Client: The target is the DUF2188 domain-containing protein from Archangium.

Target sequence: MSLAIRKESELREVEEATGRRWVIVAADGKGWYVRLEGRRGLDRFPNVTQAIHRGRRLAHQHKPSGLVVRYTDGEEEESCYEPAVSP

Starting antibody Fv: VH: EVQLVQSGAEVKKPGSSVKVSCKASGGSTRDSAFSWVRQAPGQGLEWMGGIIIDIGETNYAQKFQGRVTITADESTSTAYMELSSLRSEDTAVYYCARQRVGDDSEDDNITSWGQGTLVTVSS VL: NFMLTQPHSVSESPGKTVTISCTRSSGSIGRYPLYWYQQRPGSAPTTVIYRDKPAGSGVPDRFSGSIDSSSNSASLTISGLKTEDEADYYCQSGLNIKSPFVFGGGTKLTVL

Predicted starting complex, target first:
């Protein structure tokens, strides 16, 4: 997965193609938030550390999943999470 | 401050496996990330892998992928590292290290280190 | 993936000031956790600095840290250098959603 497919519209397309659900951690004028694709609403946090922790928990609960963190300077960090069954 | 106590030194034959334990005590161990770091004689610190205890998430350095298994028992606050197919170049001191995740408190901005476990691999 | 680059060795006389650098190859150094460890011969590492702050109350005031975003580097500064400061010093950083400990190669500090 490239960073370019982490935009909202691109993540929706990837989810539809792969069945993978994405968790987005980002900031806006109200602070940091966590959003799970397909779920209405946002979870909000005062700092990025708490938001990332929540995002990791959500991603592990919804495997196969992905987690993307969008920092305020435009940098991103991404990880994918697979079901526990190994090949 | 969290204190880490590791299992004792081991002498192993090539081809065997070793499992080192790291028990955390004192202070909070919630939201802990444990890493295993080794140091061969005269060498620097080398990260092997780690685990985030409450989630069970593991990550391994590519060099050790397939040979290392890291596990944890949250109820005993103990992390384990098992290294298989041992070779003489695996002779090193093995450290566990703990950092807190999920909280940005100044009081938890310390990496705690275990005392180290010497593993000697010789025929 | 990223690397942390440290000088291999530094030396300075007692009472002087030494600075050890740690340059991150990618990702803004100030975004991610960054630790400085001191390791005396035969001992486990200990944490002396987290980013630009002492790691706990037992760290002597002469140890300080800084982050320079323009060079994407961190620095460990030891003023009033003492012979007991002779040790190996490692910087360590990582990422926020993956858990690798990335170590610098280490810097041997000699106090002459």
């Amino acid at each position: 997965m490239s960073l370019a497919i982490r935009k909202e519209s691109e993540l929706r397309e990837v989810e539809e193609a792969t069945g993978r659900r994405w968790v987005i951690v980002a900031a806006d004028g109200k602070g940091w938030y966590v959003r799970l694709e397909g779920r209405r609403g946002l979870d909000r946090f005062p700092n990025v550390t708490q938001a990332i922790h929540r995002g990791r928990r959500l991603a592990h609960q919804h495997k196969p999943s992905g987690l993307v963190v969008r920092y305020t300077d435009g940098e991103e960090e991404e990880s994918c999470y697979e079901p526990a069954v190994s090949p | 401050e969290v204190q880490l106590v590791q299992s004792g030194a081991e002498v192993k034959k090539p081809g065997s496996s070793v499992k080192v334990s790291c028990k955390a005590s004192g202070g909070s161990t919630r939201d802990s990330a444990f890493s295993w770091v080794r140091q061969a004689p005269g060498q620097g610190l080398e990260w092997m892998g780690g685990i985030i205890i409450d989630i069970g998430e593991t990550n391994y350095a590519q060099k050790f992928q397939g040979r290392v298994t890291i596990t944890a028992d949250e109820s005993t606050s103990t992390a384990y590292m098992e290294l298989s197919s041992l070779r003489s170049e695996d002779t090193a001191v093995y450290y566990c290290a703990r950092q807190r995740v999920g909280d940005d408190s100044e009081d938890d901005n310390i990496t705690s280190w275990g005392q180290g476990t010497l593993v000697t691999v010789s025929s | 993936n990223f690397m942390l680059t440290q000088p291999h060795s530094v030396s300075e006389s007692p009472g002087k000031t030494v600075t050890i650098s740690c340059t991150r190859s990618s990702g803004s150094i100030g975004r991610y956790p960054l630790y400085w460890y001191q390791q005396r011969p035969g001992s486990a590492p200990t944490t002396v600095i987290y980013r630009d702050k002492p790691a706990g109350s037992g760290v002597p005031d002469r140890f300080s840290g800084s982050i320079d975003s323009s060079s994407n580097s961190a620095s460990l500064t030891i003023s009033g250098l003492k012979t007991e400061d002779e040790a190996d010093y490692y910087c360590q950083s990582g990422l926020n959603i993956k858990s690798p400990f990335v170590f610098g190669g280490g810097t041997k500090l000699t106090v002459l």

Consultant: Every structure and outcome here is computed, and none is measured.

Client: With heavy chain (HC) and light chain (LC) each numbered sequentially, what do HC I55→Y and HC E57→F do?

Consultant: They are predicted to diminish binding. HC I55 lies against target R56, R57 and H60, while HC E57 forms a salt bridge with R56 and hydrogen-bonds to H60. The variant has no reliable placement, but adding bulk and removing an acid plausibly suits this basic helix poorly.

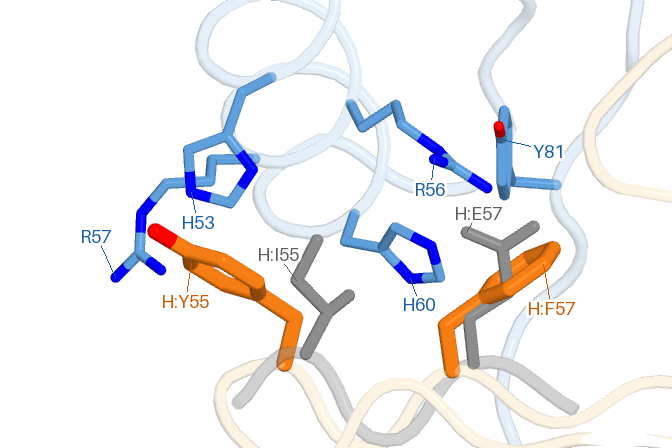
HC I55→Y and HC E57→F overlaid on the earlier pose near target R56, R57 and H60, with old side chains gray, new ones orange and target residues blue. Dashes in these pictures mark polar contacts in a single prediction; the text counts only contacts that most of the models share.

Client: What about HC I55→L with LC S99→P?

Consultant: This step is predicted to boost binding greatly, and both substitutions carry forward. Leucine keeps the contacts with target R56 and R57 and meets H53 in place of H60. LC I97 trades its backbone hydrogen bond to target R56 for packing. LC position 99 makes no lasting contact either way. Leucine may fit the helix better, or proline may stiffen CDR-L3, but their contributions cannot be separated.

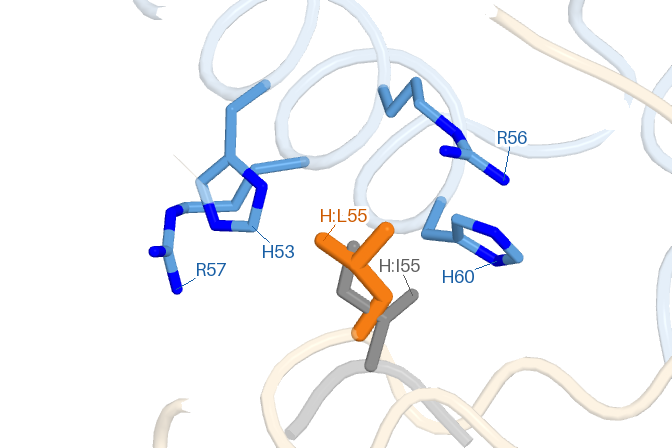
HC I55→L beside target H53, R56, R57 and H60.

Client: On that design, how do HC V101→N, HC I110→V and LC F101→W fare?

Consultant: Together they are predicted to boost binding, so all join the best design so far. HC V101 rests on target H53, whereas asparagine only grazes H53 and R56. The other substituted positions have no stable target contact. LC Y32 gains a hydrogen bond to target E75, and LC K98 exchanges its bond to the target E78 backbone for a backbone bond with E77. HC D54 and HC L55 release target H53. The benefit may come indirectly through the light chain.

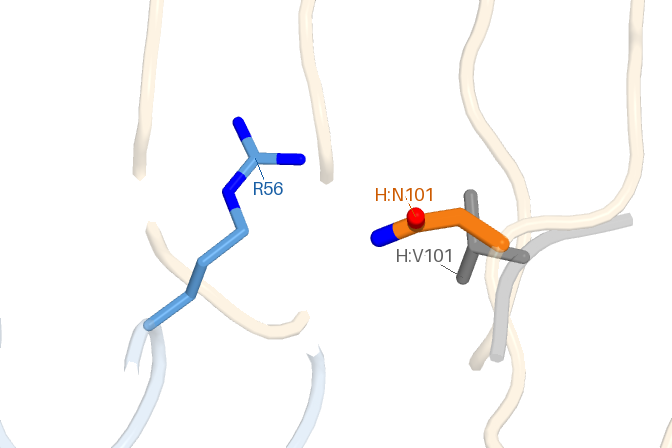
HC V101→N near target R56, with the old binder overlaid on the new pose.

Client: And HC A33→L with LC P33→D?

Consultant: That pair is predicted to diminish binding sharply. Neither position engages the target before or after, yet HC L55 loses target R56 and H60, and LC Y32 loses its bond to target E75. Proline restricts the backbone, so replacing it might loosen CDR-L1, though the larger HC side chain could also matter.

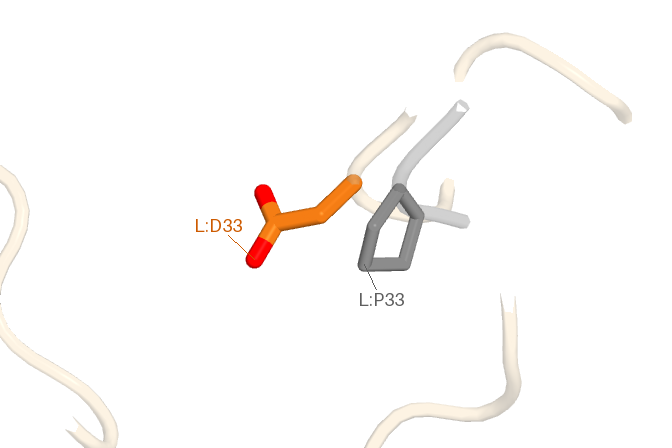
LC P33→D, with no target residue close enough to show.

Client: What happens with HC N101→L and LC P100→G?

Consultant: They are predicted to diminish binding. Leucine only brushes target R56, much as asparagine does, and LC position 100 stays out of steady contact. Despite new contacts elsewhere, HC E57 loses its salt bridge to target R56, HC L55 and LC I97 lose some packing, and HC R30 approaches the like-charged target R57. A flexible glycine may unsettle CDR-L3.

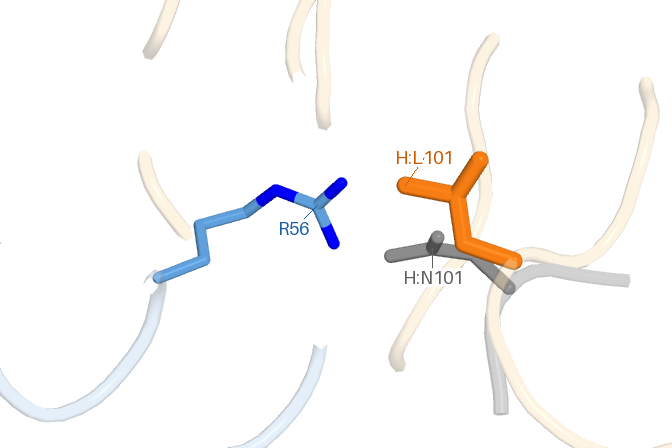
HC N101→L beside target R56.

Client: Suppose the step is HC I53→F, HC D103→S and LC P33→D.

Consultant: The combination is predicted to diminish binding greatly. Of the original residues, only HC D103 steadily touches the target, at H53. Serine might give up that contact, but the modelled complex is too uncertain to say.

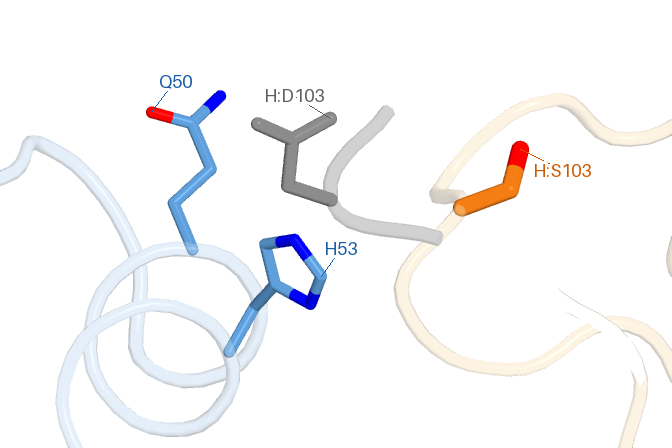
HC D103→S near target Q50 and H53.

Client: How about HC I52→E with LC I97→N?

Consultant: These are predicted to diminish binding substantially. Glutamate turns a glancing contact with target R56 into a salt bridge. However, LC I97 nestles against target R56, L67, V69 and E77 through S79, and asparagine offers only a backbone hydrogen bond to R56. LC R31 and LC Y32 also lose their bonds to target E75. A polar amide probably cannot replace isoleucine on this partly hydrophobic patch between helix and strands.

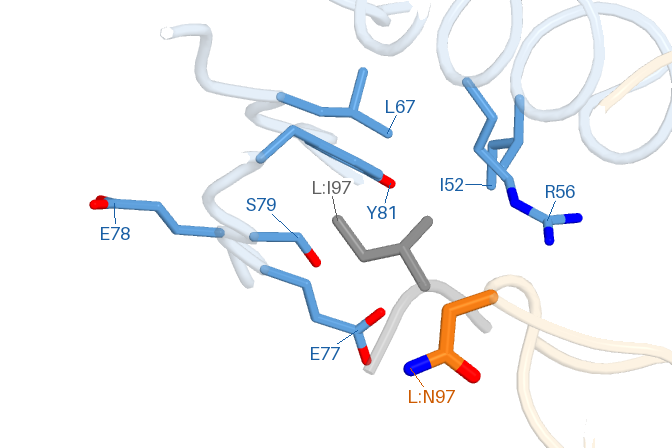
LC I97→N among target I52, R56, L67, E77 and S79.

Client: What comes of HC S32→Y and LC P33→D?

Consultant: This step is predicted to diminish binding by a wide margin. Neither site holds the target in either form, and the only loss is LC L95 leaving target E77. The contacts do not explain so large an effect.

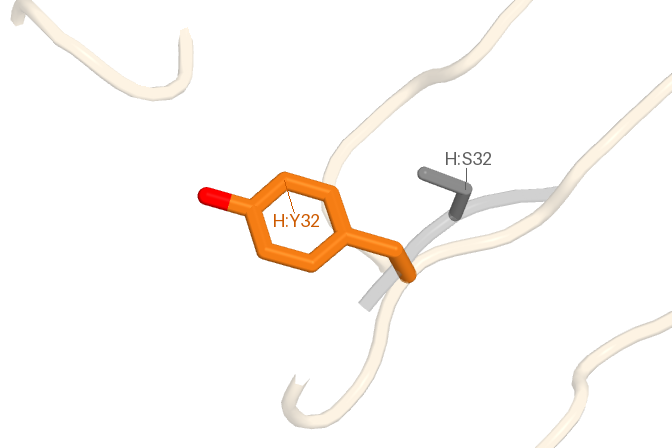
HC S32→Y, with no target residue within drawing range.

Client: And HC L55→Y, HC E57→N and LC Y32→H?

Consultant: They are predicted to diminish binding severely. The original residues supply packing along the target helix, the salt bridge to target R56, and hydrogen bonds to target H60 and E75. No dependable arrangement emerges for the variant, perhaps because both chains' footholds are disturbed at once.

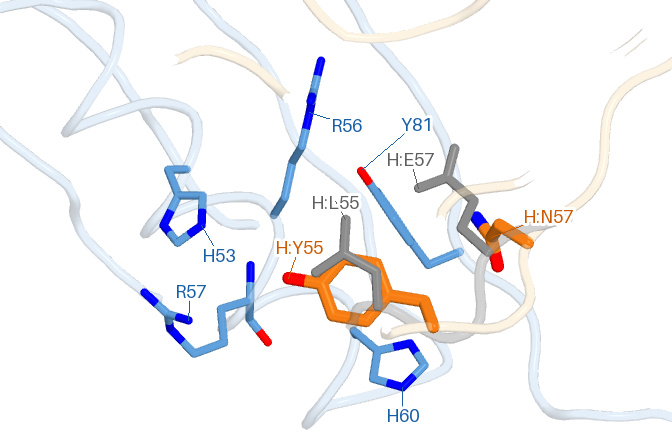
HC L55→Y and HC E57→N near target R56, R57, H60 and Y81.

Client: What if HC N101→L is paired with LC P33→D?

Consultant: The pairing is predicted to diminish binding greatly. HC N101 only skims target H53 and R56, LC P33 has no steady partner, and the variant's contacts are unresolved. The recurring losses with LC P33→D suggest a structural role for that proline, although it is never replaced alone.

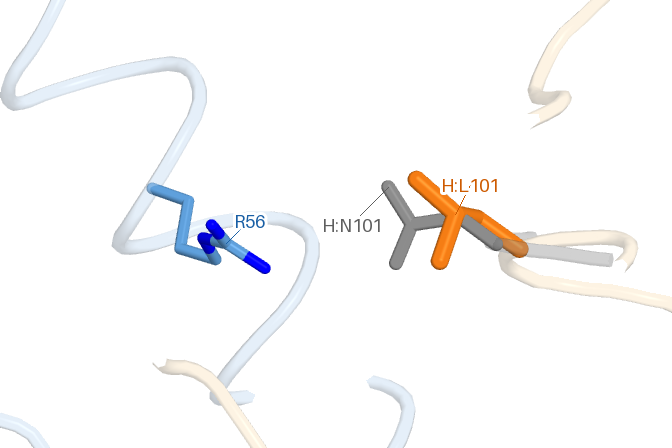
HC N101→L near target R56, overlaid on the earlier pose.

Client: How do HC I52→Q, HC L55→Q and HC D103→S compare with the best design so far?

Consultant: They are predicted to diminish binding. Both glutamines hydrogen-bond to target R56, and HC Q55 still leans on target H60. But the salt bridges from HC D54 to target R57 and from HC E57 to target R56 disappear, and HC position 103 leaves target H53 for a faint touch on T49. Neutral hydrogen bonds seem a poor exchange for charge pairing and leucine's packing.

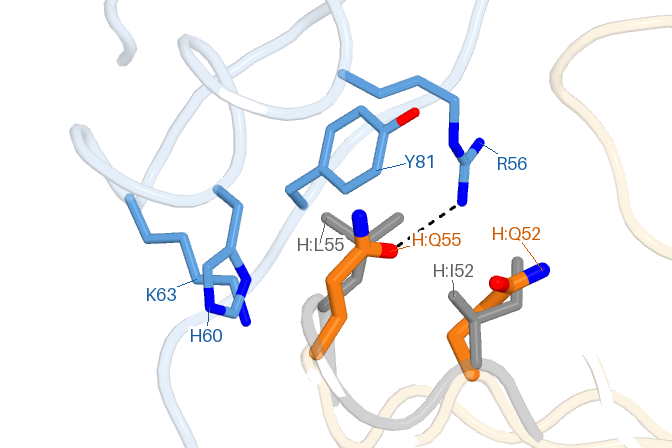
HC L55→Q and HC I52→Q near target R56, H60, K63 and Y81, with the old binder overlaid on the new pose.

Client: What about LC P33→D with LC G94→L?

Consultant: Those substitutions are predicted to diminish binding steeply. Neither original residue has a persistent target contact, and the variant cannot be placed with confidence. Proline and glycine often set loop shape, so distorted loops are a possible cause.

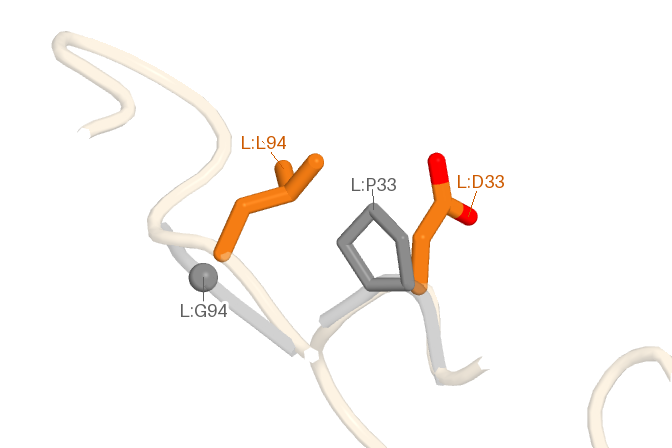
LC P33→D and LC G94→L overlaid on the earlier pose, with no target residue near enough to draw.

Client: And HC T29→F with LC N96→S?

Consultant: Together they are predicted to diminish binding greatly. HC T29 has no regular contact, but LC N96 sits against target I52, hydrogen-bonds to Y71 and makes a backbone bond with E77. The shorter serine may fill that site less well, though there is no trustworthy pose to check.

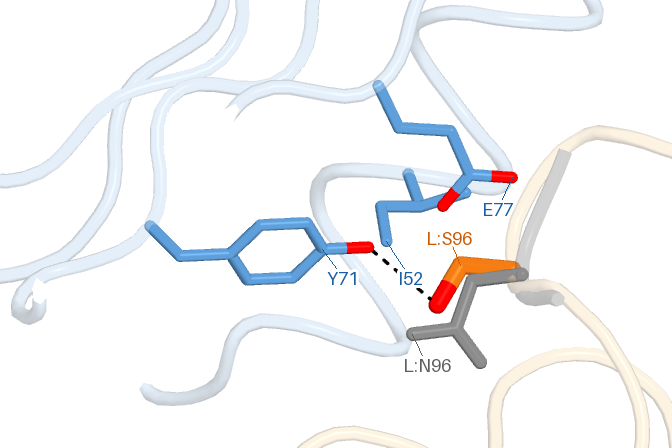
LC N96→S beside target I52, Y71 and E77.

Client: What if LC N96→S comes with HC D54→G and HC D103→S?

Consultant: This too is predicted to diminish binding sharply. LC S96 keeps the bonds to target Y71 and E77 but no longer reaches I52. Glycine removes the HC D54 salt bridge to target R57, and HC S103 gives up target H53, although HC D31 gains a hydrogen bond there. Lost packing and lost negative charge may both contribute.

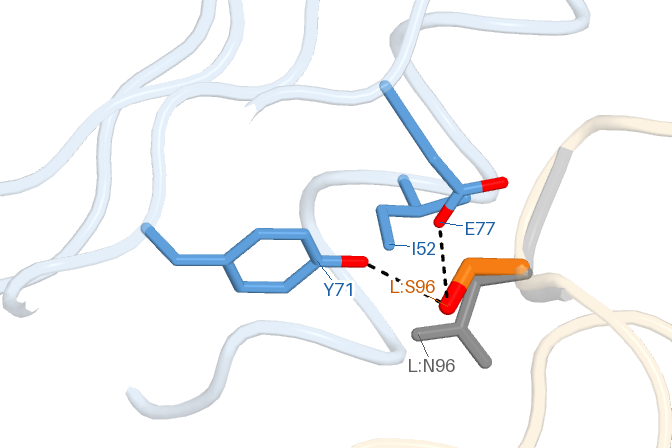
LC N96→S with target I52, Y71 and E77 around it.

Client: How does HC L55→Y fare alongside LC K98→D?

Consultant: The step is predicted to diminish binding. Tyrosine retains target H60 but not R56 or R57, and HC D54 loses its salt bridge. LC D98 hydrogen-bonds to target S79, replacing lysine's backbone bond with E77. Every variant with HC Y55 falls behind, suggesting the ring fits poorly, though other substitutions always accompany it.

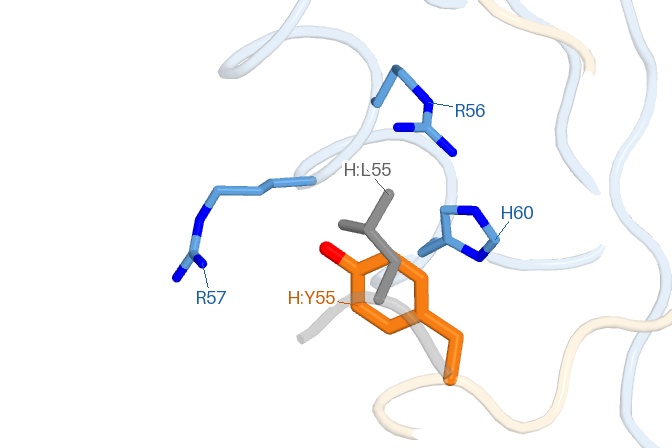
HC L55→Y beside target R56, R57 and H60.

Client: What do HC N101→Q and LC I97→K do?

Consultant: They are predicted to diminish binding heavily. The HC substitution lengthens a side chain that scarcely meets the target, while the LC one puts a charge where isoleucine covers target L67 and V69, beside the positive R56. Lysine seems the likelier cause, but the new contacts cannot be assigned reliably.

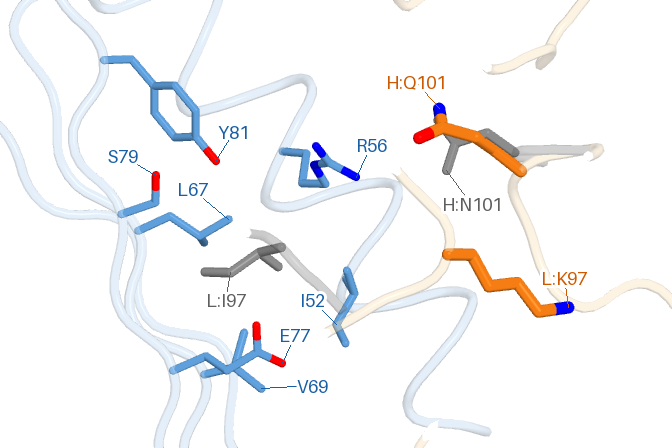
LC I97→K and HC N101→Q overlaid on the earlier pose near target I52, R56, L67 and V69.

Client: And HC I52→E with LC Y32→N?

Consultant: These are predicted to diminish binding greatly. The binder shifts, with HC E52 forming a salt bridge to target R56 and HC D103 pairing with target R54 and R57. Meanwhile LC N32 lacks tyrosine's bond to target E75, LC L95 loses target E77, and LC N96 loses target I52 and E77. Extra charge pairs on the helix apparently cannot offset the lost light-chain contacts.

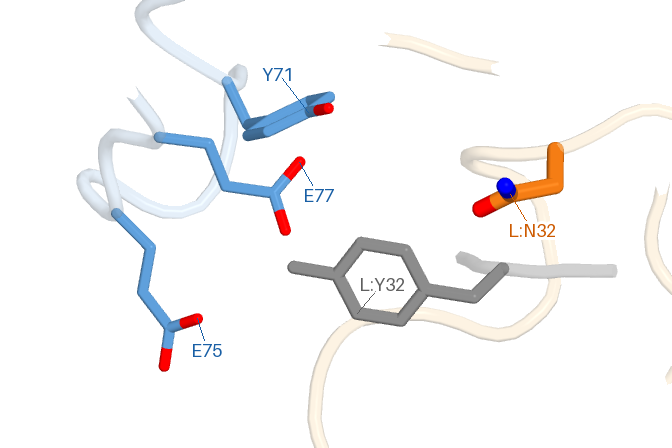
LC Y32→N near target Y71, E75 and E77.

Client: Which design comes out best overall?

Consultant: The one carrying HC I55→L, HC V101→N, HC I110→V, LC S99→P and LC F101→W. This set is predicted to boost binding greatly over the start, with moderate confidence in the modelled interface.

Its sequence is: VH: EVQLVQSGAEVKKPGSSVKVSCKASGGSTRDSAFSWVRQAPGQGLEWMGGIIIDLGETNYAQKFQGRVTITADESTSTAYMELSSLRSEDTAVYYCARQRNGDDSEDDNVTSWGQGTLVTVSS VL: NFMLTQPHSVSESPGKTVTISCTRSSGSIGRYPLYWYQQRPGSAPTTVIYRDKPAGSGVPDRFSGSIDSSSNSASLTISGLKTEDEADYYCQSGLNIKPPWVFGGGTKLTVL

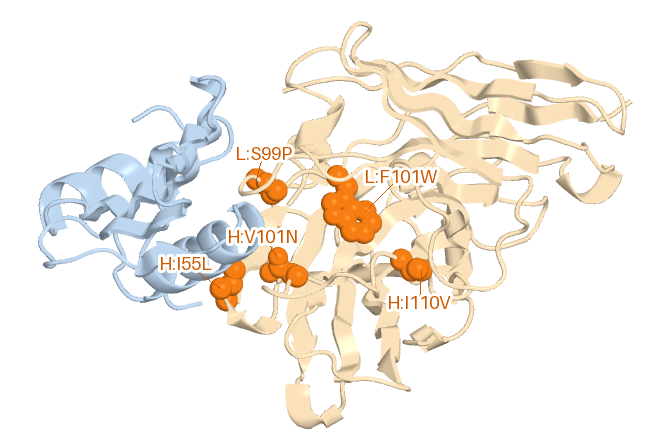
The whole final complex, with the target pale blue, the binder pale orange and side chains that differ from the start as orange spheres.

Client: So what does this target want from a binder?

Consultant: Along the target's basic helix, the predictions favor acids flanking an aliphatic side chain: HC D54 pairs with target R57, HC E57 pairs with target R56, and HC L55 lies against both arginines and H60. HC D103 covers target H53.

On the strands, they favor hydrophobic LC I97 over target L67 and V69, the amide of LC N96 by target I52 and Y71, and CDR-L3 backbone bonds to target E77. The target's acidic D73 and E75 suit positive LC R31, with LC Y32 hydrogen-bonding to E75.

Because substitutions always come in groups, individual preferences remain inferences. Still, the predictions favor keeping LC P33, and avoiding tyrosine at HC 55, polar or charged residues at LC 97, serine at LC 96 and removal of the HC interface acids. They also disfavor gaining salt bridges at the expense of the light chain's contacts.